# Minibinder mutations at the interface with a Rhodobacterales NUDIX hydrolase

The target is a NUDIX hydrolase from Rhodobacterales.

Target sequence: MSTLRRRIGRLMGARQPALQVAALCVNGDTGKVLMITSRGTGRWIIPKGWPMPGRSLAEAALQEAWEEAGVRANPGRRIGSYNYDKMQSGGFAIPVLVHVFLTRVESLAEDYPESGRRERRWVAPDEAAAMVAEGDLATLLRQLGPGPAAC

Starting binder sequence: DDDDDDDDDDDADSDLAFLERFHRRLQISLEAYLRDFGGSDPEYIREQRETIADFRELIRELRAQ

Co-folded model of the target and the binder:
Amino acid sequence: MSTLRRRIGRLMGARQPALQVAALCVNGDTGKVLMITSRGTGRWIIPKGWPMPGRSLAEAALQEAWEEAGVRANPGRRIGSYNYDKMQSGGFAIPVLVHVFLTRVESLAEDYPESGRRERRWVAPDEAAAMVAEGDLATLLRQLGPGPAAC
Amino acid sequence: DDDDDDDDDDDADSDLAFLERFHRRLQISLEAYLRDFGGSDPEYIREQRETIADFRELIRELRAQ
């Protein structure tokens, strides 16, 4: 790793994480969540990306869900967050905090910006929780399924 | 716009191009944070401004080489 890339990695590790947004997209009739594959390694994730100029965080999350998964919905409400490390070339990571917005899907389009570049699948929440790498995201997914009241 | 492990991300960028793109993303992210959360976490806001300033300085240093 170059000296400059090492400086960037140290800088990012010493500060608060970068901010992203994600849409946890739910079919209100079935309770399933919409999962997509990442383009690089094909891992199962939820739609996510960077904030956008002139949009609220919920609107940016919804825009990512449209671009990556063809979701049509209204902007959702924030239900939690999760951390992950965004790997970069040169062997360093950027810490990211992802704010998650619960999004009830009204319809799915067949023709959307990233159609053909990702798989898209309806998955039961407990199964989806087993598919993701991030522990806090798995926890949010499990909370969507039927379960006992906390107290 | 999912960038996790994706091939449209920063892998092909020069160091300067990466810094300039990520600097802009940090600025947009802070603007969005302030819009949605206001001043509710002043320490987060201060640290993000410091990070943005640090990226600006690194970009300036690289351009001066």
């Amino acid at each position: 790793m170059s000296t400059l890339r090492r400086r960037i990695g140290r800088l990012m590790g010493a500060r608060q994480p970068a901010l992203q947004v994600a849409a946890l997209c739910v079919n209100g009739d079935t309770g399933k969540v919409l999962m997509i594959t990442s383009r690089g390694t094909g891992r199962w994730i939820i739609p996510k990306g960077w904030p956008m100029p002139g949009r609220s965080l919920a609107e940016a999350a919804l825009q990512e869900a449209w671009e990556e998964a063809g979701v049509r919905a209204n902007p959702g409400r924030r239900i939690g967050s999760y951390n992950y490390d965004k790997m970069q070339s040169g062997g360093f990571a950027i810490p990211v905090l992802v704010h998650v917005f619960l999004t009830r899907v009204e319809s799915l389009a067949e023709d959307y910006p990233e159609s053909g570049r990702r798989e898209r699948r309806w998955v039961a929440p407990d199964e989806a929780a087993a598919m993701v790498a991030e522990g806090d995201l798995a926890t949010l997914l499990r909370q969507l399924g039927p379960g006992p009241a906390a107290c | 716009d999912d960038d996790d492990d994706d091939d449209d991300d920063d892998d092909a960028d020069s160091d300067l191009a990466f810094l300039e793109r990520f600097h802009r993303r940090l600025q947009i992210s802070l603007e969005a944070y302030l819009r949605d959360f206001g001043g509710s976490d002043p320490e987060y806001i201060r640290e993000q401004r410091e990070t943005i300033a640090d990226f600006r300085e690194l970009i300036r240093e690289l351009r001066a080489q």

All structures and outcomes described here are computed predictions, not measurements.

## Helix 2 and the N-terminal loop

Introducing F55Y is predicted to lower binding. Phe55, in the binder's second helix, rests against target Leu11 and Met12, whereas Tyr55 keeps only Leu11. The added hydroxyl probably suits this nonpolar patch poorly, and the mutation is not kept.

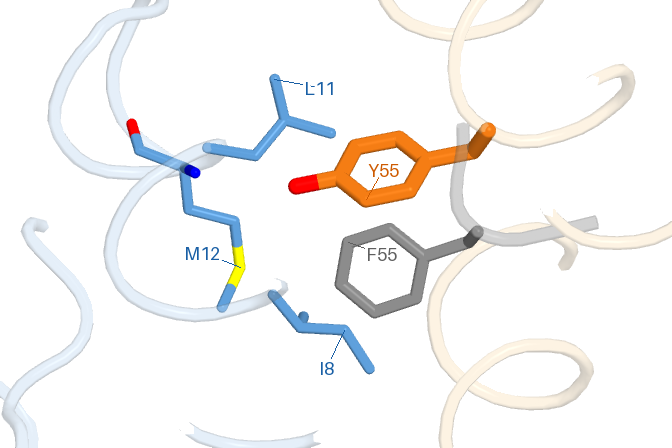
F55Y beside target Ile8, Leu11 and Met12, with the old side chain in gray, the new one in orange and target residues in blue. The close-ups each come from a single predicted structure, whose polar contacts are dashed; a bond that most other predictions lack is treated as absent in the text.

Predicted engagement of the target by the D6N variant is about unchanged. Asp6, in the binder's acidic N-terminal loop, forms salt bridges with target Arg39 and Arg118 and hydrogen bonds to the backbone of Arg39 and Gly40. Neutral Asn6 gives these up and only grazes target Lys86, Met87 and Gln88, suggesting that they contribute little. The starting design remains the best so far.

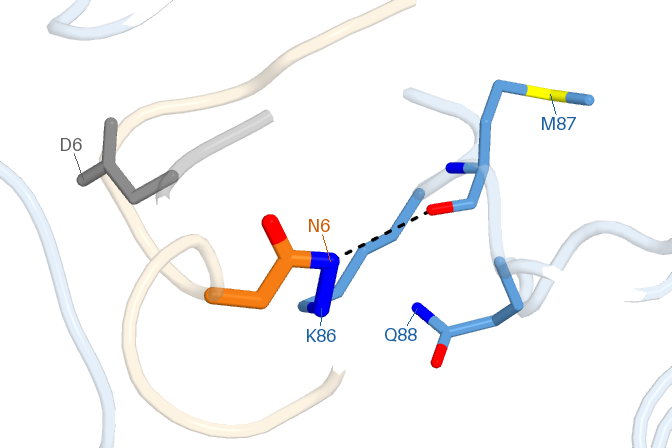
D6N near target Lys86, Met87 and Gln88, with the old binder laid onto the new pose.

## Helix 1 and its nonpolar contacts

Grafting F18L+R25D+L62R onto the starting design greatly loosens its predicted grip. In helix 1, Phe18 contacts target Ile8, Gln88 and Phe92, of which the smaller Leu18 retains only Phe92. Asp25 stays against target Trp50, as Arg25 does, and adds a hydrogen bond. In helix 2, charged Arg62 nearly loses the contact that Leu62 makes with target Leu4. Reduced nonpolar contact is a plausible cause, though no single mutation can be blamed.

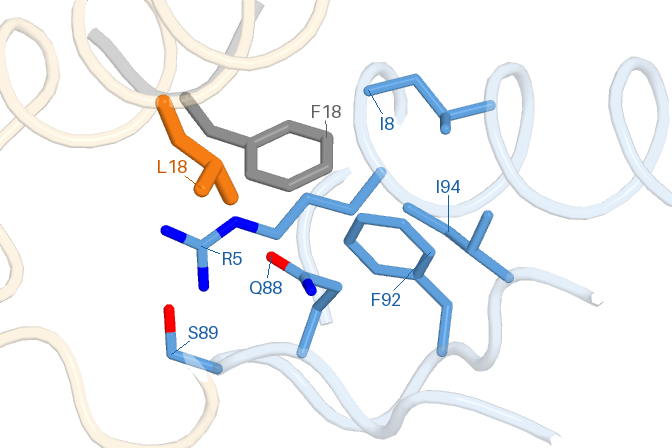
F18L among target Arg5, Ile8, Gln88, Ser89, Phe92 and Ile94.

For I28L+R35K+E50S, predicted affinity is much weaker, and the pose shifts. Binder Ile28 spans target Pro51, Met52 and Pro53, while Leu28 reaches only Pro53. Arg35 lies along target Gly54 and Arg55 and hydrogen bonds to the Arg55 backbone, but Lys35 finds no stable partner. Ser50 replaces a salt bridge to target Arg15 with a hydrogen bond. The two helix 1 substitutions are chemically conservative, yet shape may matter along this target loop.

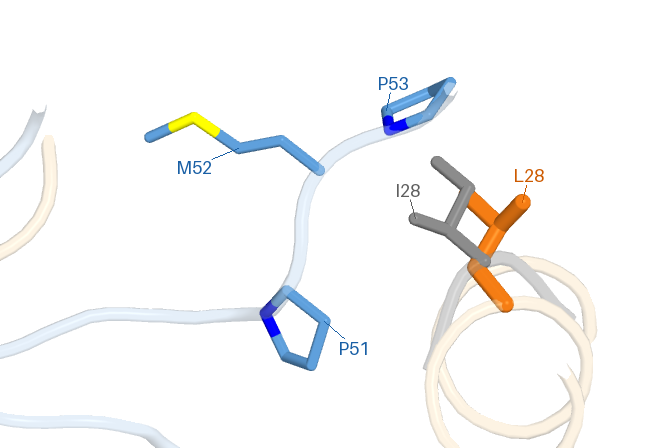
I28L against target Pro51, Met52 and Pro53.

The modelled effect of D15S+F18L+F22M is to weaken binding. Ser15 remains beside target Leu4 but lacks the salt bridge from Asp15 to target Arg5. Leu18 only brushes target Ile8 and Gln88. Binder Phe22 sits against target Met12, Trp50 and Ile94, whereas Met22 scarcely reaches Trp50. The broad aromatic rings probably fill this surface better, although the lost charge pair may also count. The starting design stands.

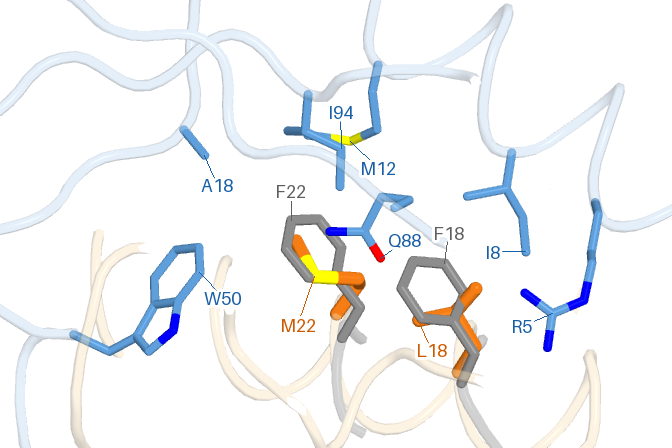
F18L and F22M near target Arg5, Ile8, Met12, Trp50, Gln88 and Ile94.

## Helix 2 beside target Arg15 and Gln16

On the predictions, E50Y makes little difference to binding. Binder Glu50 forms a salt bridge with target Arg15, and Tyr50 makes only a glancing contact there. This charge pair appears dispensable, perhaps because binder Asp54 also pairs with Arg15. The mutation is not adopted.

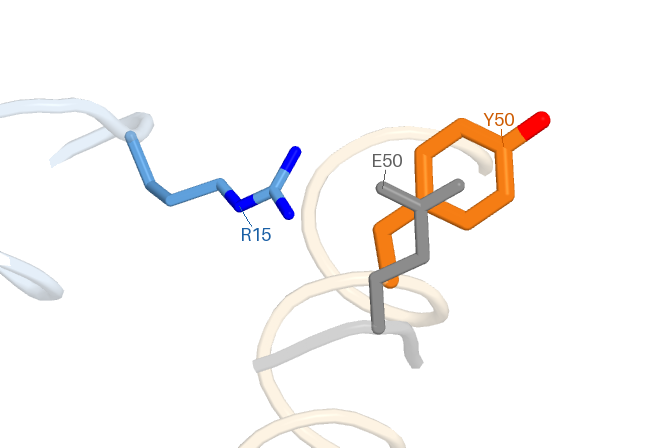
E50Y beside target Arg15.

Introducing E47S is expected to raise binding. Binder Glu47 lies against target Gln16, and Ser47 preserves that contact while adding a hydrogen bond to the Gln16 backbone. A short hydroxyl side chain seems well placed to reach the main chain of this loop. Contacts also rearrange in the binder's N-terminal loop, where Asp6 leaves target Arg39 and Arg118. The E47S variant becomes the best design so far.

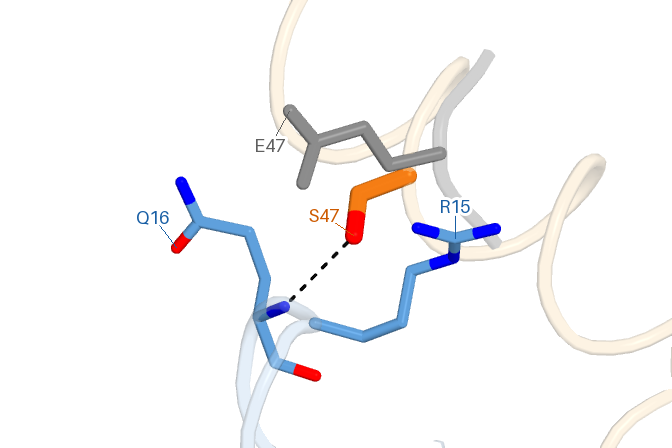
E47S beside target Arg15 and Gln16.

## The N-terminal loop and the helix flanks

Computed engagement by the D6N+Y33F+L58M variant stays about level. Binder Asp6 now lies near the like-charged target Glu64, and Asn6 only skims target Arg43 and Met87. Phe33 retains the contact of Tyr33 with target Leu19. Met58 settles against target Leu4, Arg7 and Ile8, which Leu58 hardly reaches, but binder Phe18 loses target Arg5 and Phe22 loses target Met12. These changes may offset one another, and none is kept.

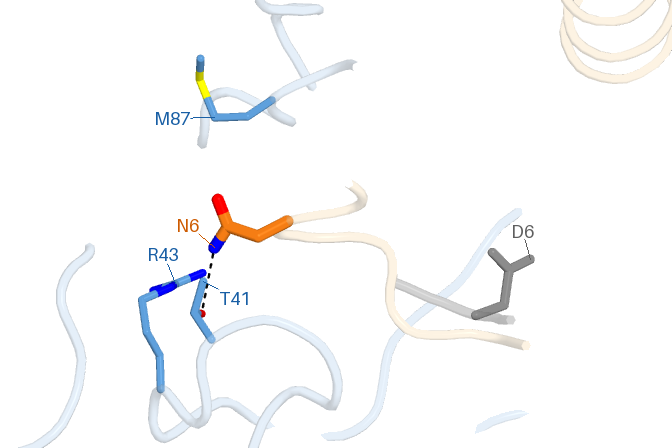
D6N near target Thr41, Arg43 and Met87, with the old binder laid onto the new pose.

Adding D1N+D2G+D10K to the best design so far leaves its predicted grip much the same. Binder Asp1 gives up a salt bridge with target Arg43, while Asp2 and Asp10 have only marginal contacts to lose. All three replacements merely graze the target. Tolerance of so large a charge change suggests that these loop positions carry little of the interface, and the E47S design stands.

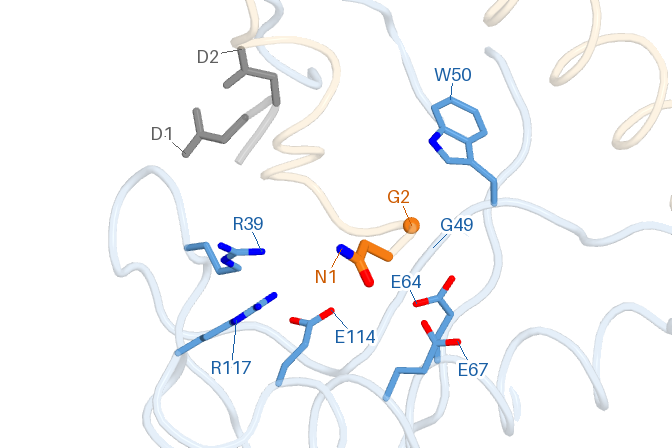
D2G and D1N near target Arg39, Trp50, Glu64, Glu67, Glu114 and Arg117, with the old binder laid onto the new pose.

## Helix contacts around target His99 and Arg15

With S29A+F37Y+E50L, predicted affinity improves. Binder Phe37, late in helix 1, contacts target Leu57 and His99. Tyr37 keeps both, reaches target Arg78 and hydrogen bonds to His99. Ala29 stays against target Pro51 and Leu50 against target Arg15, like the residues they replace, and binder Asp11 gains a hydrogen bond to the target Ser89 backbone. The tyrosine hydroxyl offers an attractive explanation, but its effect is not isolated. All three mutations join E47S in the best design so far.

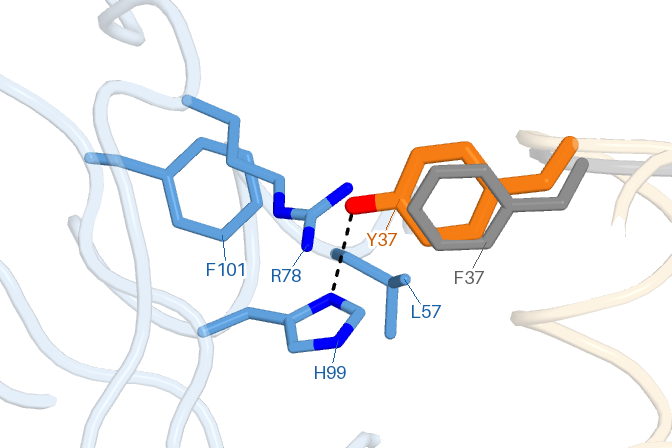
F37Y among target Leu57, Arg78, His99 and Phe101.

What D54L does to modelled binding is weaken it. Binder Asp54 touches target Leu11 and forms a salt bridge with target Arg15. Leu54 keeps only the Leu11 contact, and binder Leu50 also loses touch with Arg15. With position 50 already uncharged, Asp54 is probably needed to hold this arginine, and it is retained.

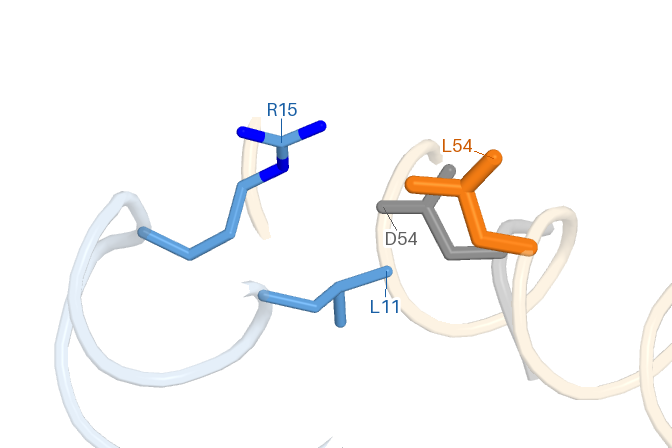
D54L beside target Leu11 and Arg15.

## The N-terminal loop and the face of helix 1

D3T is essentially neutral for predicted binding. The backbone of binder Asp3 hydrogen bonds to target Thr41, while Thr3 has no persistent contact. That bond seems to contribute little, and the mutation is not carried forward.

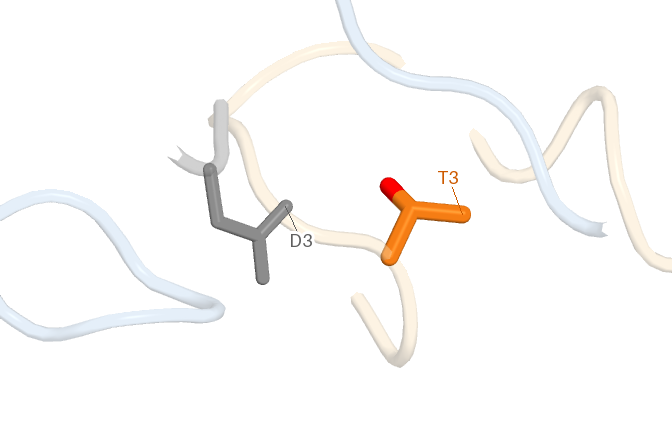
D3T, with the old binder laid onto the new pose and no target residue close enough to draw.

Introducing I28V+A29K+E61D is predicted to lower binding sharply. In the best design so far, Ile28 covers target Pro51 through Pro53, Ala29 meets Pro51, and Glu61 forms a salt bridge with target Arg7. The variant cannot be placed reliably on the target, so its contacts are unknown. A long, charged lysine might crowd Pro51, and the shorter valine and aspartate might fall short of their partners, but these remain conjectures.

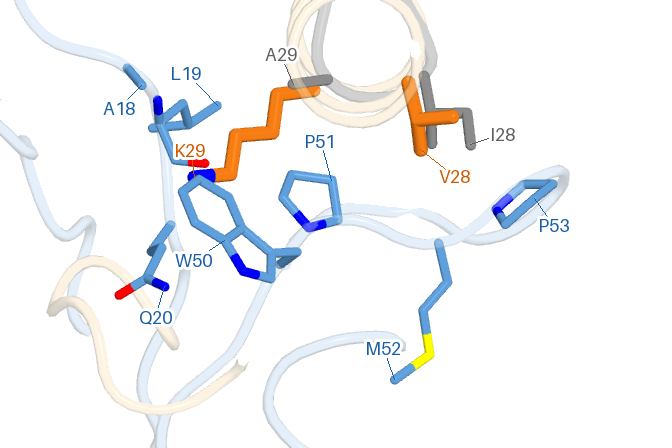
I28V and A29K laid onto the earlier design's pose, near target Leu19, Trp50, Pro51, Met52 and Pro53.

Predicted engagement of the target wanes in the F22Q variant. Binder Phe22 contacts target Met12, Trp50 and Ile94, and polar Gln22 holds none of them steadily. This single mutation supports the inference that the patch needs a large nonpolar ring, consistent with the loss of contact seen for Met22. Phe22 stays.

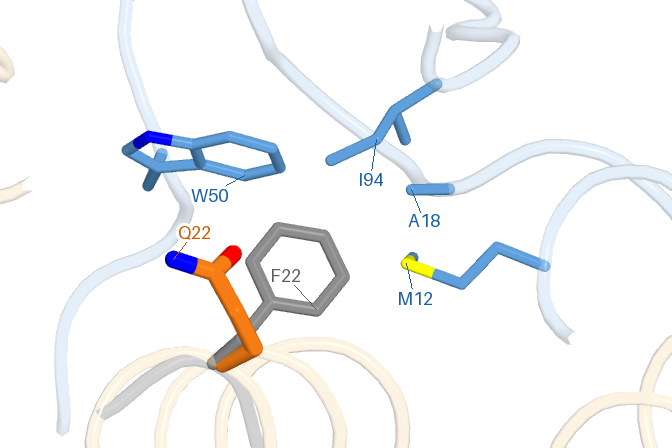
F22Q among target Met12, Ala18, Trp50 and Ile94.

Placing D6I+L26E+L58Y on the best design so far loosens its modelled grip and shifts the pose. Binder Asp6 here touches target Ser38 and pairs with Arg118, whereas Ile6 only brushes target Met87. Glu26, like Leu26, remains marginal near target Ala18. Tyr58 extends the contact of Leu58 from target Arg7 to Leu4 and Ile8, yet binder Phe22 loses target Met12 and Trp50. Because Asn6 is tolerated, disturbance of Phe22 seems a likelier cause than the lost charge, although the responsible mutation is unresolved.

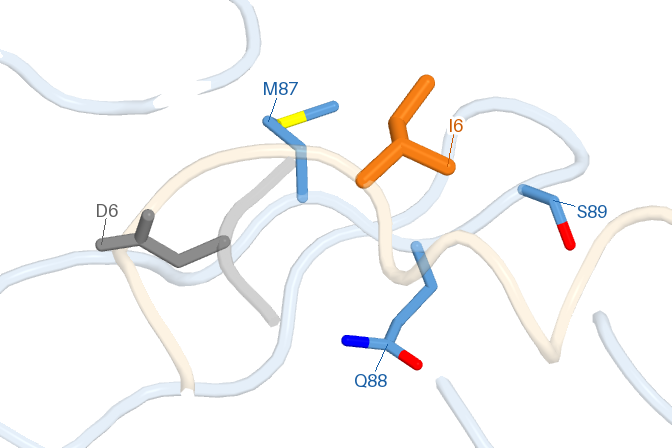
D6I near target Met87, Gln88 and Ser89, with the old binder laid onto the new pose.

## Contacts along the target's loops

For I28S+S47E+Q48E, expected affinity falls. Small, polar Ser28 retains target Pro53 but loses Pro51 and Met52. Restoring Glu47 trades the bond between Ser47 and the target Gln16 backbone for a salt bridge with target Arg15. Binder Gln48 hydrogen bonds to the backbone of target Gln16 and Pro17, whereas Glu48, lacking the amide donor, bonds only to Gln16. The reversal at position 47 fits the earlier result, but all three mutations may contribute.

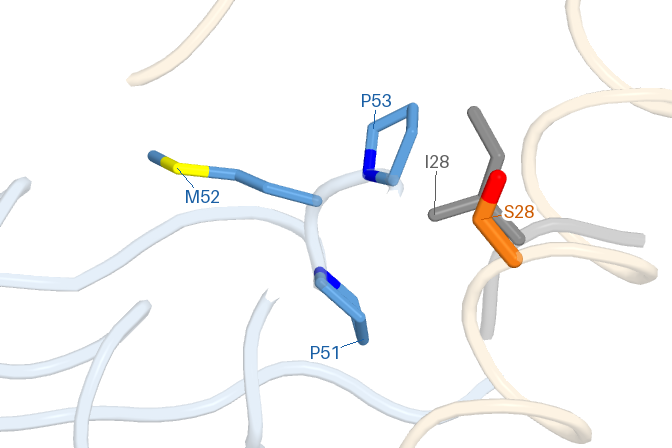
I28S against target Pro51, Met52 and Pro53.

The computed effect of R25F+D36I+Y44L is a large loss of binding. Binder Arg25 lies against target Trp50, Asp36 contacts target Ser56 and Leu57 and bonds to the Leu57 backbone, and Tyr44 meets target Gln16 and bonds to the Pro17 backbone. No dependable pose emerges for the variant. The nonpolar side chains at 36 and 44 cannot form hydrogen bonds, which may explain part of the loss, and the variant is set aside.

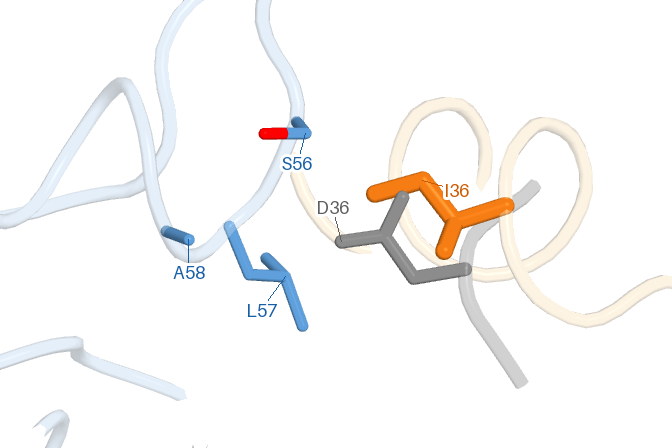
D36I near target Ser56, Leu57 and Ala58.

D3E is predicted to have little bearing on binding. Glu3 preserves the charge of binder Asp3 but loses its backbone hydrogen bond to target Thr41 and finds no lasting partner. As with Thr3, the position appears permissive, and the mutation is not adopted.

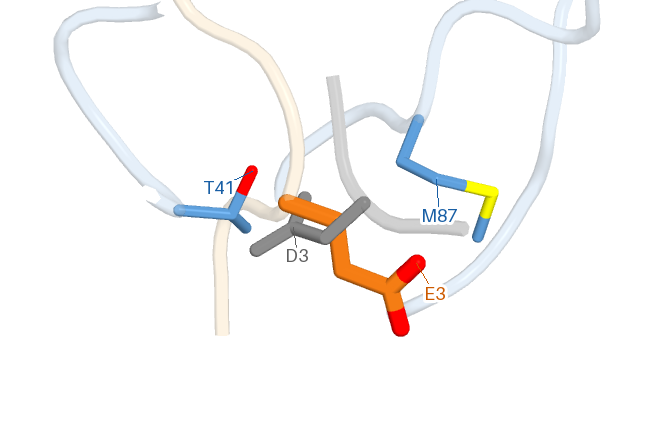
D3E near target Thr41 and Met87.

## The resulting interface

The best design overall carries S29A+F37Y+E47S+E50L. It is predicted to bind far better than the starting design, and its interface is modelled with confidence.

Final binder sequence: DDDDDDDDDDDADSDLAFLERFHRRLQIALEAYLRDYGGSDPEYIRSQRLTIADFRELIRELRAQ

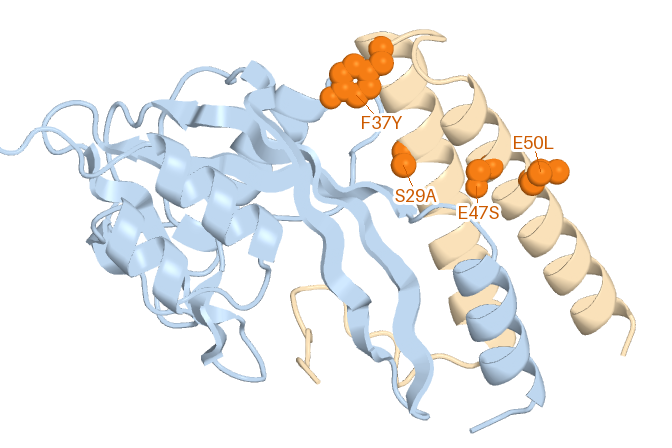
The final complex, with the target in pale blue, the binder in pale orange and the side chains that differ from the start as orange spheres.

The predictions favor phenylalanine at binder position 22, against target Met12, Trp50 and Ile94, and at position 55, against Met12. They also favor an acidic residue at 54 for target Arg15 and a small hydroxyl side chain at 47 for the target Gln16 backbone. Single mutations support each of these preferences.

Evidence from combined mutations is less certain. It favors aromatic Phe18 near target Ile8, Ile28 across target Pro51 through Pro53, a small residue at 29, and Tyr37 at target His99. It also favors keeping binder Arg35, Asp36, Tyr44 and Gln48, which hydrogen bond to the target backbone.

Binder position 50 needs no charge, and the N-terminal aspartates at 1, 2, 3, 6 and 10 appear replaceable. The changes to avoid, on these predictions, are adding polarity at 22 or 55, removing the charge at 54, and shrinking the nonpolar side chains at 18 and 28.